# Substitutions in a nanobody against the flagellar chaperone FliS

The surface that the nanobody covered on FliS, a flagellar secretion chaperone from Pseudomonadota, was formed by neighbouring helices and their adjoining loops. The helices presented leucines and isoleucines beside small glycine and alanine residues, while the loops offered aspartates, a tyrosine and exposed backbone.

Target sequence: MTFNQRGINAYRNVNVSSAVPYADSVQLIQMLFDGLMTSLADAEGHFERNDIKGKHDAIGRSTKIIVGLQGALDFNQGGELATNLSDLYDYCVRRLLKANIRNDIDGIKEVRSLLNEIKGAWEEIPQLLNKDIPATMAS

Starting nanobody: QLQLVESGGGLVQAGGSMRLSCAASGSISALFMGWHRQAPGKQRELVAAIAYTYTYYDDSVKGRFTISRDNTKNTVYLQMNSLKVEDTAVYYCARIYLWGGAKDYWGQGTQVTVSS

Predicted starting complex, target first:
């Protein structure tokens, strides 16, 4: 996945050194990604049980979260990273919809893996913002 | 371009309640929405956000403020209870951005003044 890996690598390179990431709510980001990963795992579980309605509903929840994350990118301030993330999120939505139509669990697993990489990068943001950081983690 | 108009502010005594409204010119159902505030001499800060089924609140307002929305009316609400003098600020409704710099543009907002 060349553009997916390019997006993930660009995200990681910018996140640490060049700009303080958007700080409105790191807690909201964490809640959204936790919910997204749970919903994708639910979709896999429903798929494995042949629960068509459950799979459809879980993919629906996942796509709503991803579309919202895409809409929360600031292209004026986010630069190349915002463009790369937008492309990644767009790919993830298209892949999930295709996986749902074709009953393709590999598509769900692929999207889950890609978004788990992005989730990992967001989990580092609280330390950079110094908000709600335990004293033992402050540097 | 989505236009957002804040209303419902005013003067209220400490301990009182107030509900702010944010009317959007288009659909907000797919958007993450929030309320920021700016007190005199301070930087603008996020107070509350609603994203899909998830909500966020700043620690200073947890348990006192509730964000909600009505997608059929394209409106976001902020119910503010147990108001304190330190809640005095201009309150702004805005889309939530999760990557990038500070938001470049803001509406007029709605003034909330809490008297002791």
């Amino acid at each position: 996945m060349t553009f997916n890996q390019r997006g993930i690598n660009a995200y990681r390179n910018v996140n640490v050194s060049s700009a303080v990431p958007y700080a409105d709510s790191v807690q909201l980001i964490q809640m959204l990604f936790d919910g997204l990963m749970t919903s994708l795992a639910d979709a896999e579980g429903h798929f494995e049980r042949n629960d068509i309605k459950g799979k459809h509903d879980a993919i629906g929840r996942s796509t709503k979260i991803i579309v919202g994350l895409q809409g929360a990118l600031d292209f004026n301030q986010g630069g190349e990273l915002a463009t790369n993330l937008s492309d990644l999120y767009d790919y993830c939505v298209r892949r999930l919809l295709k996986a749902n139509i074709r009953n393709d669990i590999d598509g769900i697993k692929e999207v889950r893996s890609l978004l788990n990489e992005i989730k990992g990068a967001w989990e580092e943001i609280p330390q950079l913002l110094n908000k709600d950081i335990p004293a033992t983690m402050a540097s | 371009q989505l236009q957002l108009v804040e209303s419902g502010g005013g003067l209220v005594q400490a301990g009182g309640s107030m509900r702010l409204s944010c009317a959007a010119s288009g659909s907000i159902s797919a958007l993450f929405m929030g309320w920021h505030r700016q007190a005199p001499g301070k930087q603008r800060e996020l107070v509350a956000a609603i994203a899909y089924t998830y909500t966020y609140y700043d620690d200073s307002v947890k348990g006192r403020f509730t964000i909600s929305r009505d997608n059929t009316k394209n409106t976001v609400y902020l119910q503010m209870n147990s108001l304190k003098v330190e809640d005095t600020a201009v309150y702004y409704c805005a889309r939530i951005y999760l990557w990038g710099g500070a938001k470049d543009y803001w509406g007029q907002g709605t003034q909330v003044t809490v008297s002791s």

All structures and changes in binding were predicted by computation, and none was measured. Residues were numbered sequentially along each chain, without an antibody numbering scheme. Each mutant was compared with the parent sequence, meaning the best design up to that point.

## Phe32→Leu

Binder Phe32, in the CDR1 loop, lay against target Leu32, Gly68, Leu69 and Ala72. With leucine in its place, the mutant was expected to be a much weaker binder. No reliable bound structure emerged, suggesting that hydrophobicity alone could not replace the ring.

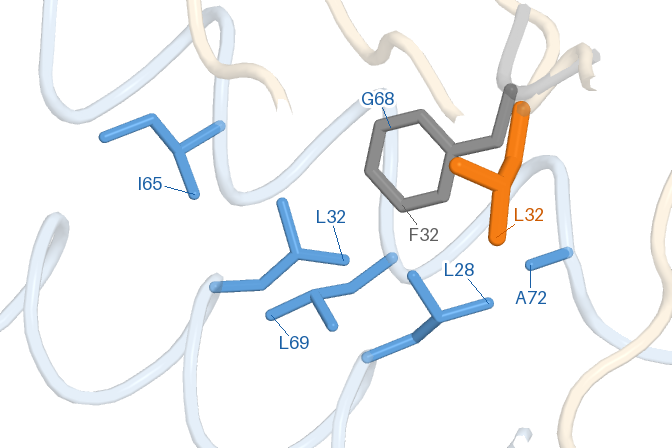
Binder Phe32→Leu near target Leu32, Gly68, Leu69 and Ala72, with the old side chain gray, the new one orange and target residues blue. In every panel, a dashed line is a polar contact in that particular model; the text follows the consensus of the predictions, so the two can differ.

## Phe32→Asn

Asparagine put a small polar amide in place of the same ring on that helical patch. The predicted effect was negative.

Binder Asn32 hydrogen-bonded to the backbone of target Gly68, which probably did not repay the lost packing. Among other shifts, binder Trp99 lost its backbone hydrogen bond with target Asp74.

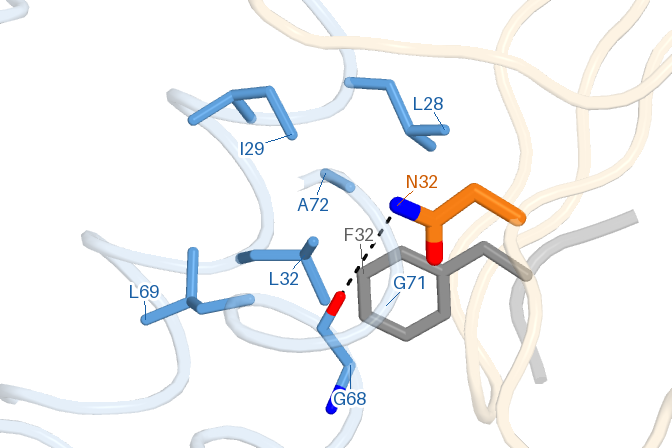
Binder Phe32→Asn beside target Leu32, Gly68, Leu69 and Ala72.

## Leu98→Phe

In CDR3, binder Leu98 touched target Ile29 and Ala72 and shared a backbone hydrogen bond with the latter. The phenylalanine mutant was expected to be a stronger binder and became the parent sequence.

Phe98 kept those contacts and also reached target Ala23, Leu28 and Leu32. The larger ring probably filled this hydrophobic surface more completely.

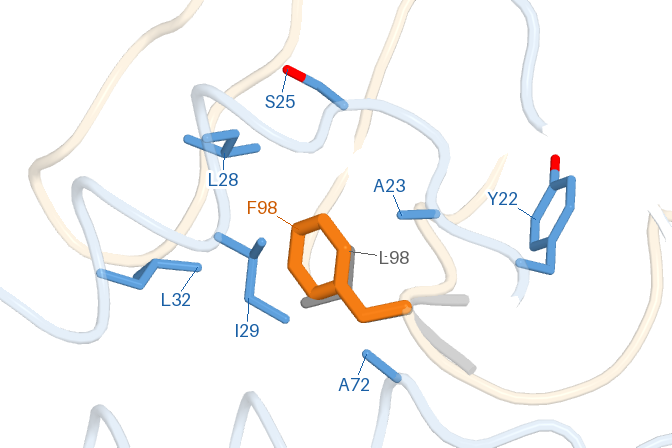
Binder Leu98→Phe among target Ala23, Leu28, Ile29, Leu32 and Ala72.

## Phe32→Thr

Threonine, short and branched, replaced the binder ring that lay over target Gly68 and its neighbours. This had a strongly negative predicted effect.

Thr32 only grazed target Leu28, Gly68, Gly71 and Ala72, and binder Ala51 and Tyr97 lost contact with target Leu28 and Ala72, respectively. Threonine seemed too short to span the gap.

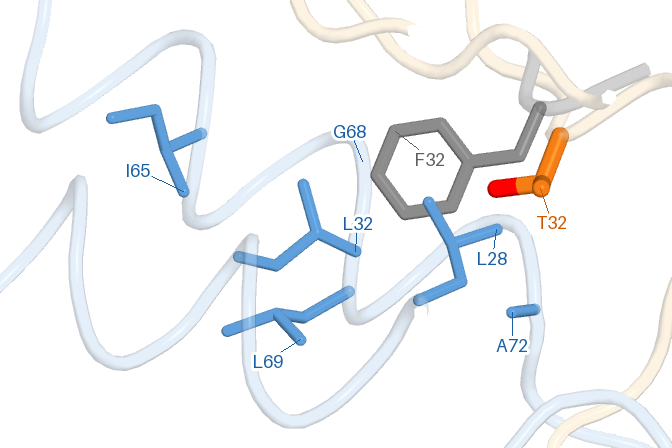
Binder Phe32→Thr with target Leu28, Leu32, Gly68 and Ala72.

## Tyr97→Ile

Binder Tyr97 in CDR3 rested against target Tyr22, Ala72, Leu73 and Asp74, while its backbone hydrogen-bonded to target Asp24. The predicted effect of isoleucine was positive, so the parent sequence now carried Leu98→Phe + Tyr97→Ile.

Ile97 kept the Asp24 bonds but packed against only Tyr22 and Asp74. New hydrogen bonds joined binder Arg95 to the backbone of target Leu73, binder Trp99 to the backbone of target Gly78, and the backbone of binder Ala102 to target Gln77. A compact, branched side chain may have let the surrounding loop settle better, even though it touched less itself.

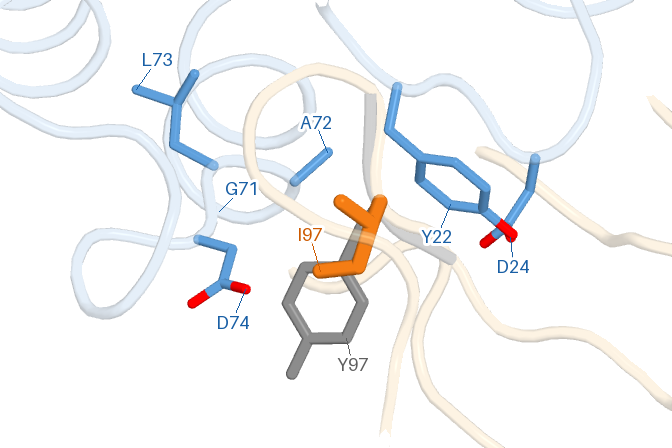
Binder Tyr97→Ile near target Tyr22, Asp24 and Asp74.

## Ile96→Asn

Binder Ile96, also in CDR3, leaned on target Asp24. Substituting asparagine, similar in size but polar, was expected to give a much weaker binder. The mutant could not be placed on FliS with confidence. The Asp24 contact alone did not explain this, but isoleucine may have helped hold the loop in shape.

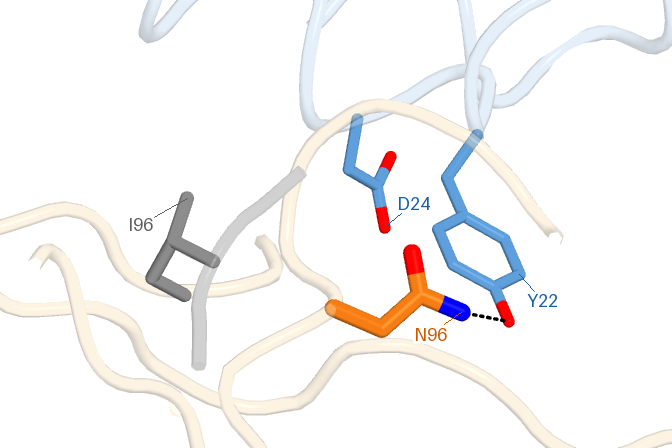
Binder Ile96→Asn beside target Tyr22 and Asp24.

## Phe32→Ser

In the current parent sequence, binder Phe32 covered target Leu32, Gly68 and Leu69. For serine, the predicted effect was strongly negative.

Ser32 made only glancing contact with target Gly68 and Ala72, probably leaving the patch poorly filled. Elsewhere, binder Tyr54 gained contact with target Ile65, but binder Tyr52 and Ala102 lost their links to target Arg61 and Gln77, respectively.

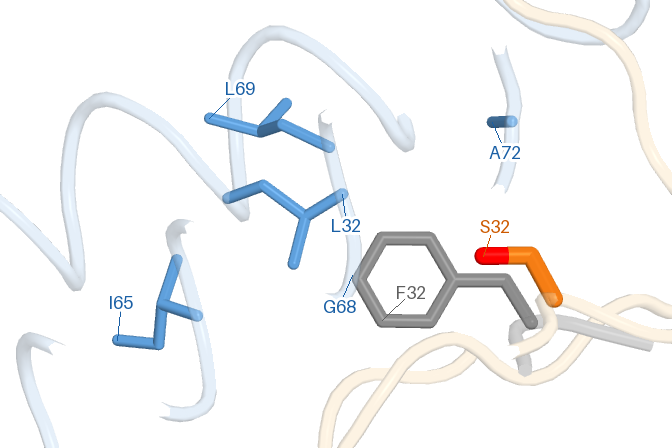
Binder Phe32→Ser with target Leu32, Gly68, Leu69 and Ala72.

## Phe32→Asn, revisited

Asparagine again replaced the ring over target Leu32, Gly68 and Leu69, now with Ile97 and Phe98 in the binder. A much weaker binder was expected.

The hydrogen bond to the Gly68 backbone reappeared in place of the ring's packing. The CDR3 substitutions had apparently not made that packing dispensable.

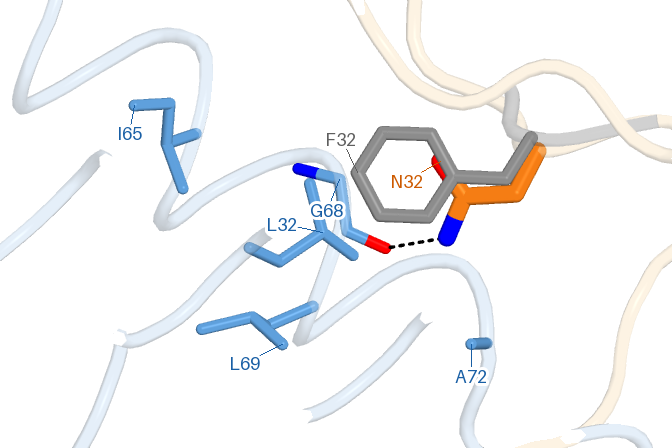
Binder Phe32→Asn near target Leu32, Ile65, Gly68 and Leu69.

## Ile96→Lys

Lysine introduced a positive charge where binder Ile96 met the negatively charged target Asp24. The predicted effect was large and negative, and no dependable binding arrangement was found. A nearby opposite charge does not guarantee a salt bridge, and isoleucine's shape or nonpolar character probably mattered more.

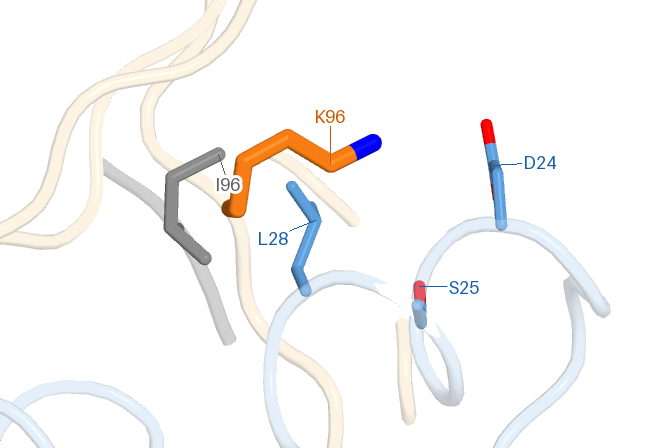
Binder Ile96→Lys with target Asp24, Ser25 and Leu28.

## Gly100→Leu

Binder Gly100 in CDR3 lightly brushed target Tyr22, Asp74, Gln77 and Gly78. The leucine mutant was expected to be a far weaker binder.

Leu100 reached target Ala19 and Val20, and binder Phe98 gained packing. However, binder Ile96 lost its contact with target Asp24, Ile97 lost its backbone pairing with that residue, and Arg95 lost its bond to target Leu73. The added bulk seemed to pull CDR3 out of position.

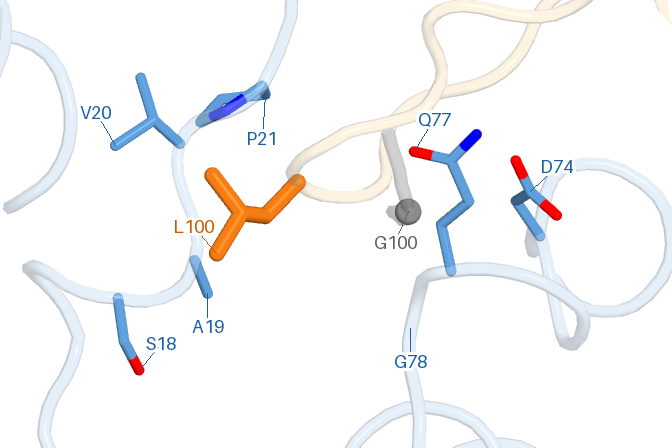
Binder Gly100→Leu among target Ala19, Val20, Asp74, Gln77 and Gly78.

## Gly100→Ser

Serine added a much smaller side chain at the same glycine bordering the target loops. Its predicted effect was negative.

Ser100 skimmed target Tyr22, Asp74 and Gln77, while binder Trp99 lost its backbone hydrogen bond with Asp74. Glycine may have permitted a backbone shape that both serine and leucine disfavored.

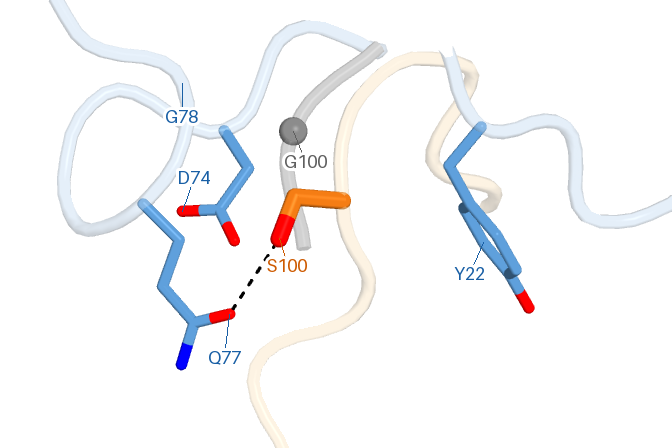
Binder Gly100→Ser near target Tyr22, Asp74, Gln77 and Gly78.

## Phe98→Arg

Binder Phe98 nestled among target Ala23, Leu28, Ile29, Leu32, Leu69 and Ala72. Arginine was expected to make the nanobody a much weaker binder. Its position on the target became uncertain, plausibly because burying a charge among nonpolar side chains is costly.

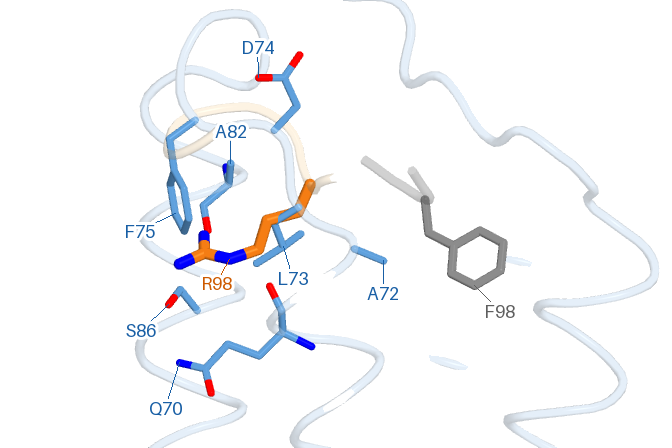
Binder Phe98→Arg overlaid on the parent's pose, with target Gln70, Ala72, Leu73, Asp74 and Phe75.

## Gly101→Ala

Binder Gly101 in CDR3 made faint contact with target Tyr22, Asp74 and Gln77. The predicted effect of alanine was roughly neutral, and the parent sequence was retained.

Ala101 touched the same residues just as lightly. Binder Phe98 gained contact with target Trp122, while hydrogen bonds to target Gly78 and Gln77 disappeared. There seemed to be room for a methyl group but no net benefit.

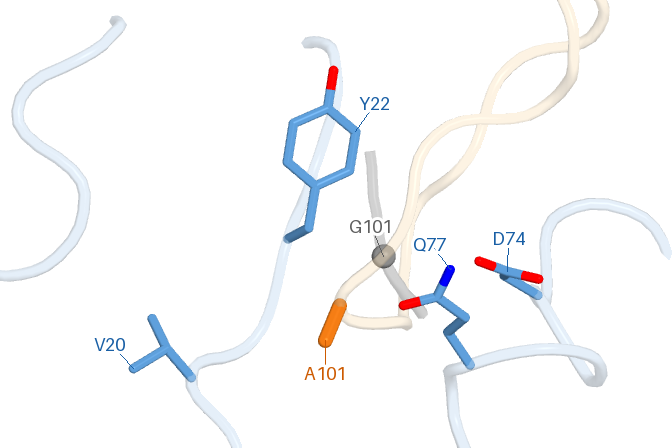
Binder Gly101→Ala beside target Tyr22, Asp74 and Gln77.

## Ile97→His

Binder Ile97 lay against target Tyr22 and Asp74, with its backbone bonded to target Asp24. With histidine there, a weaker binder was expected.

His97 kept the Asp24 and Asp74 interactions but lost Tyr22, and the hydrogen bonds from binder Arg95 to target Leu73 and binder Trp99 to target Gly78 vanished. Both bonds had also been absent with tyrosine, suggesting that isoleucine positioned the loop better than either ring.

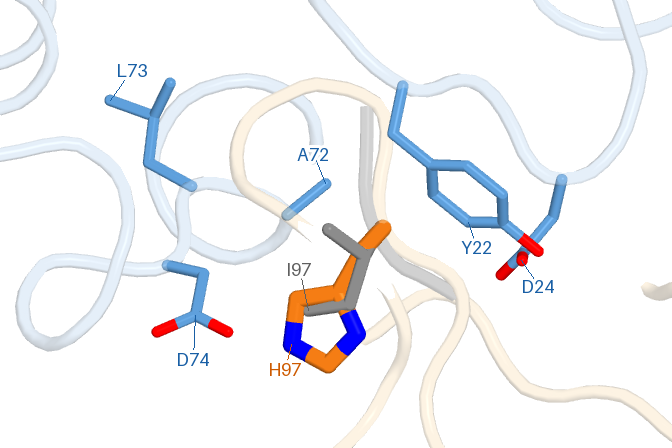
Binder Ile97→His with target Tyr22, Asp24 and Asp74.

## Ile96→Asp

Aspartate placed a negative charge where binder Ile96 touched target Asp24. The predicted effect was strongly negative, with no trustworthy model of the complex. Repulsion may have contributed, but asparagine and lysine fared similarly, so losing isoleucine was the likelier common cause.

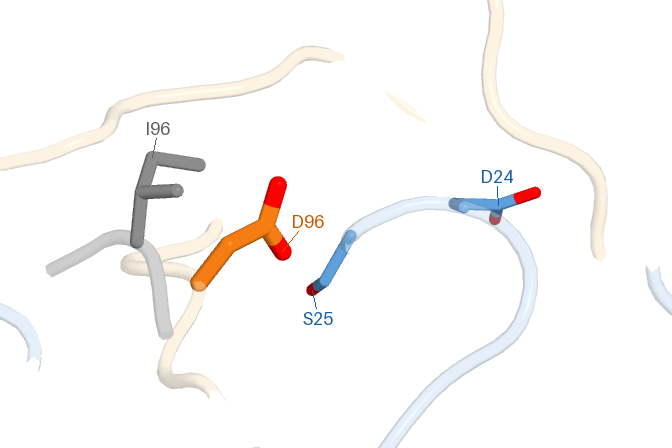
Binder Ile96→Asp near target Asp24 and Ser25.

## The final design: Tyr97→Ile + Leu98→Phe

The best design carried Tyr97→Ile + Leu98→Phe. It was expected to be a much stronger binder than the starting nanobody, and its interface was predicted with confidence.

Final sequence: QLQLVESGGGLVQAGGSMRLSCAASGSISALFMGWHRQAPGKQRELVAAIAYTYTYYDDSVKGRFTISRDNTKNTVYLQMNSLKVEDTAVYYCARIIFWGGAKDYWGQGTQVTVSS

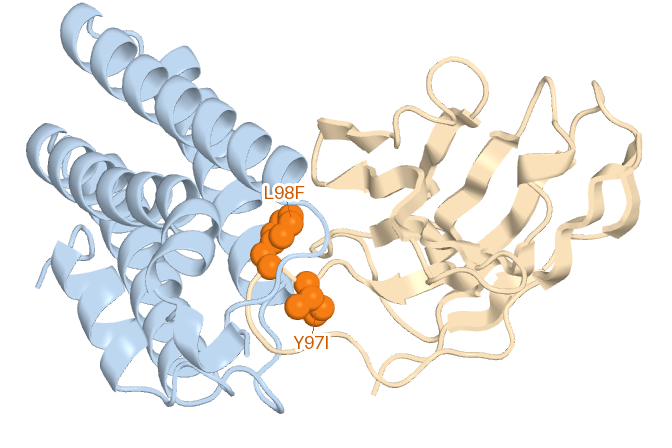
The final complex, with FliS pale blue, the nanobody pale orange and the side chains of binder Ile97 and Phe98 as orange spheres.

## What FliS wanted from a binder

The predictions favored phenylalanine at binder positions 32 and 98, covering the nonpolar helical surface around target Leu32 and Leu69. They also favored isoleucine at binder positions 96 and 97, beside target Asp24, and glycine at 100, while position 101 tolerated alanine.

Other binder residues shared the modelled interface but were never substituted, so their importance remained untested. Trp99 lay among target Pro21, Leu73, Leu81, Leu85 and Trp122, with its backbone bonded to target Tyr22 and Asp74. Binder Arg95 bonded to target backbone, Lys103 formed a salt bridge with target Asp24, and the CDR2 tyrosines lined the helices.

The predictions argued against smaller side chains at binder position 32, polar or charged ones at 96, tyrosine or histidine at 97, arginine at 98 and added bulk at 100. Overall, they favored filling the hydrophobic patch while preserving the backbone hydrogen bonds between CDR3 and the target loops.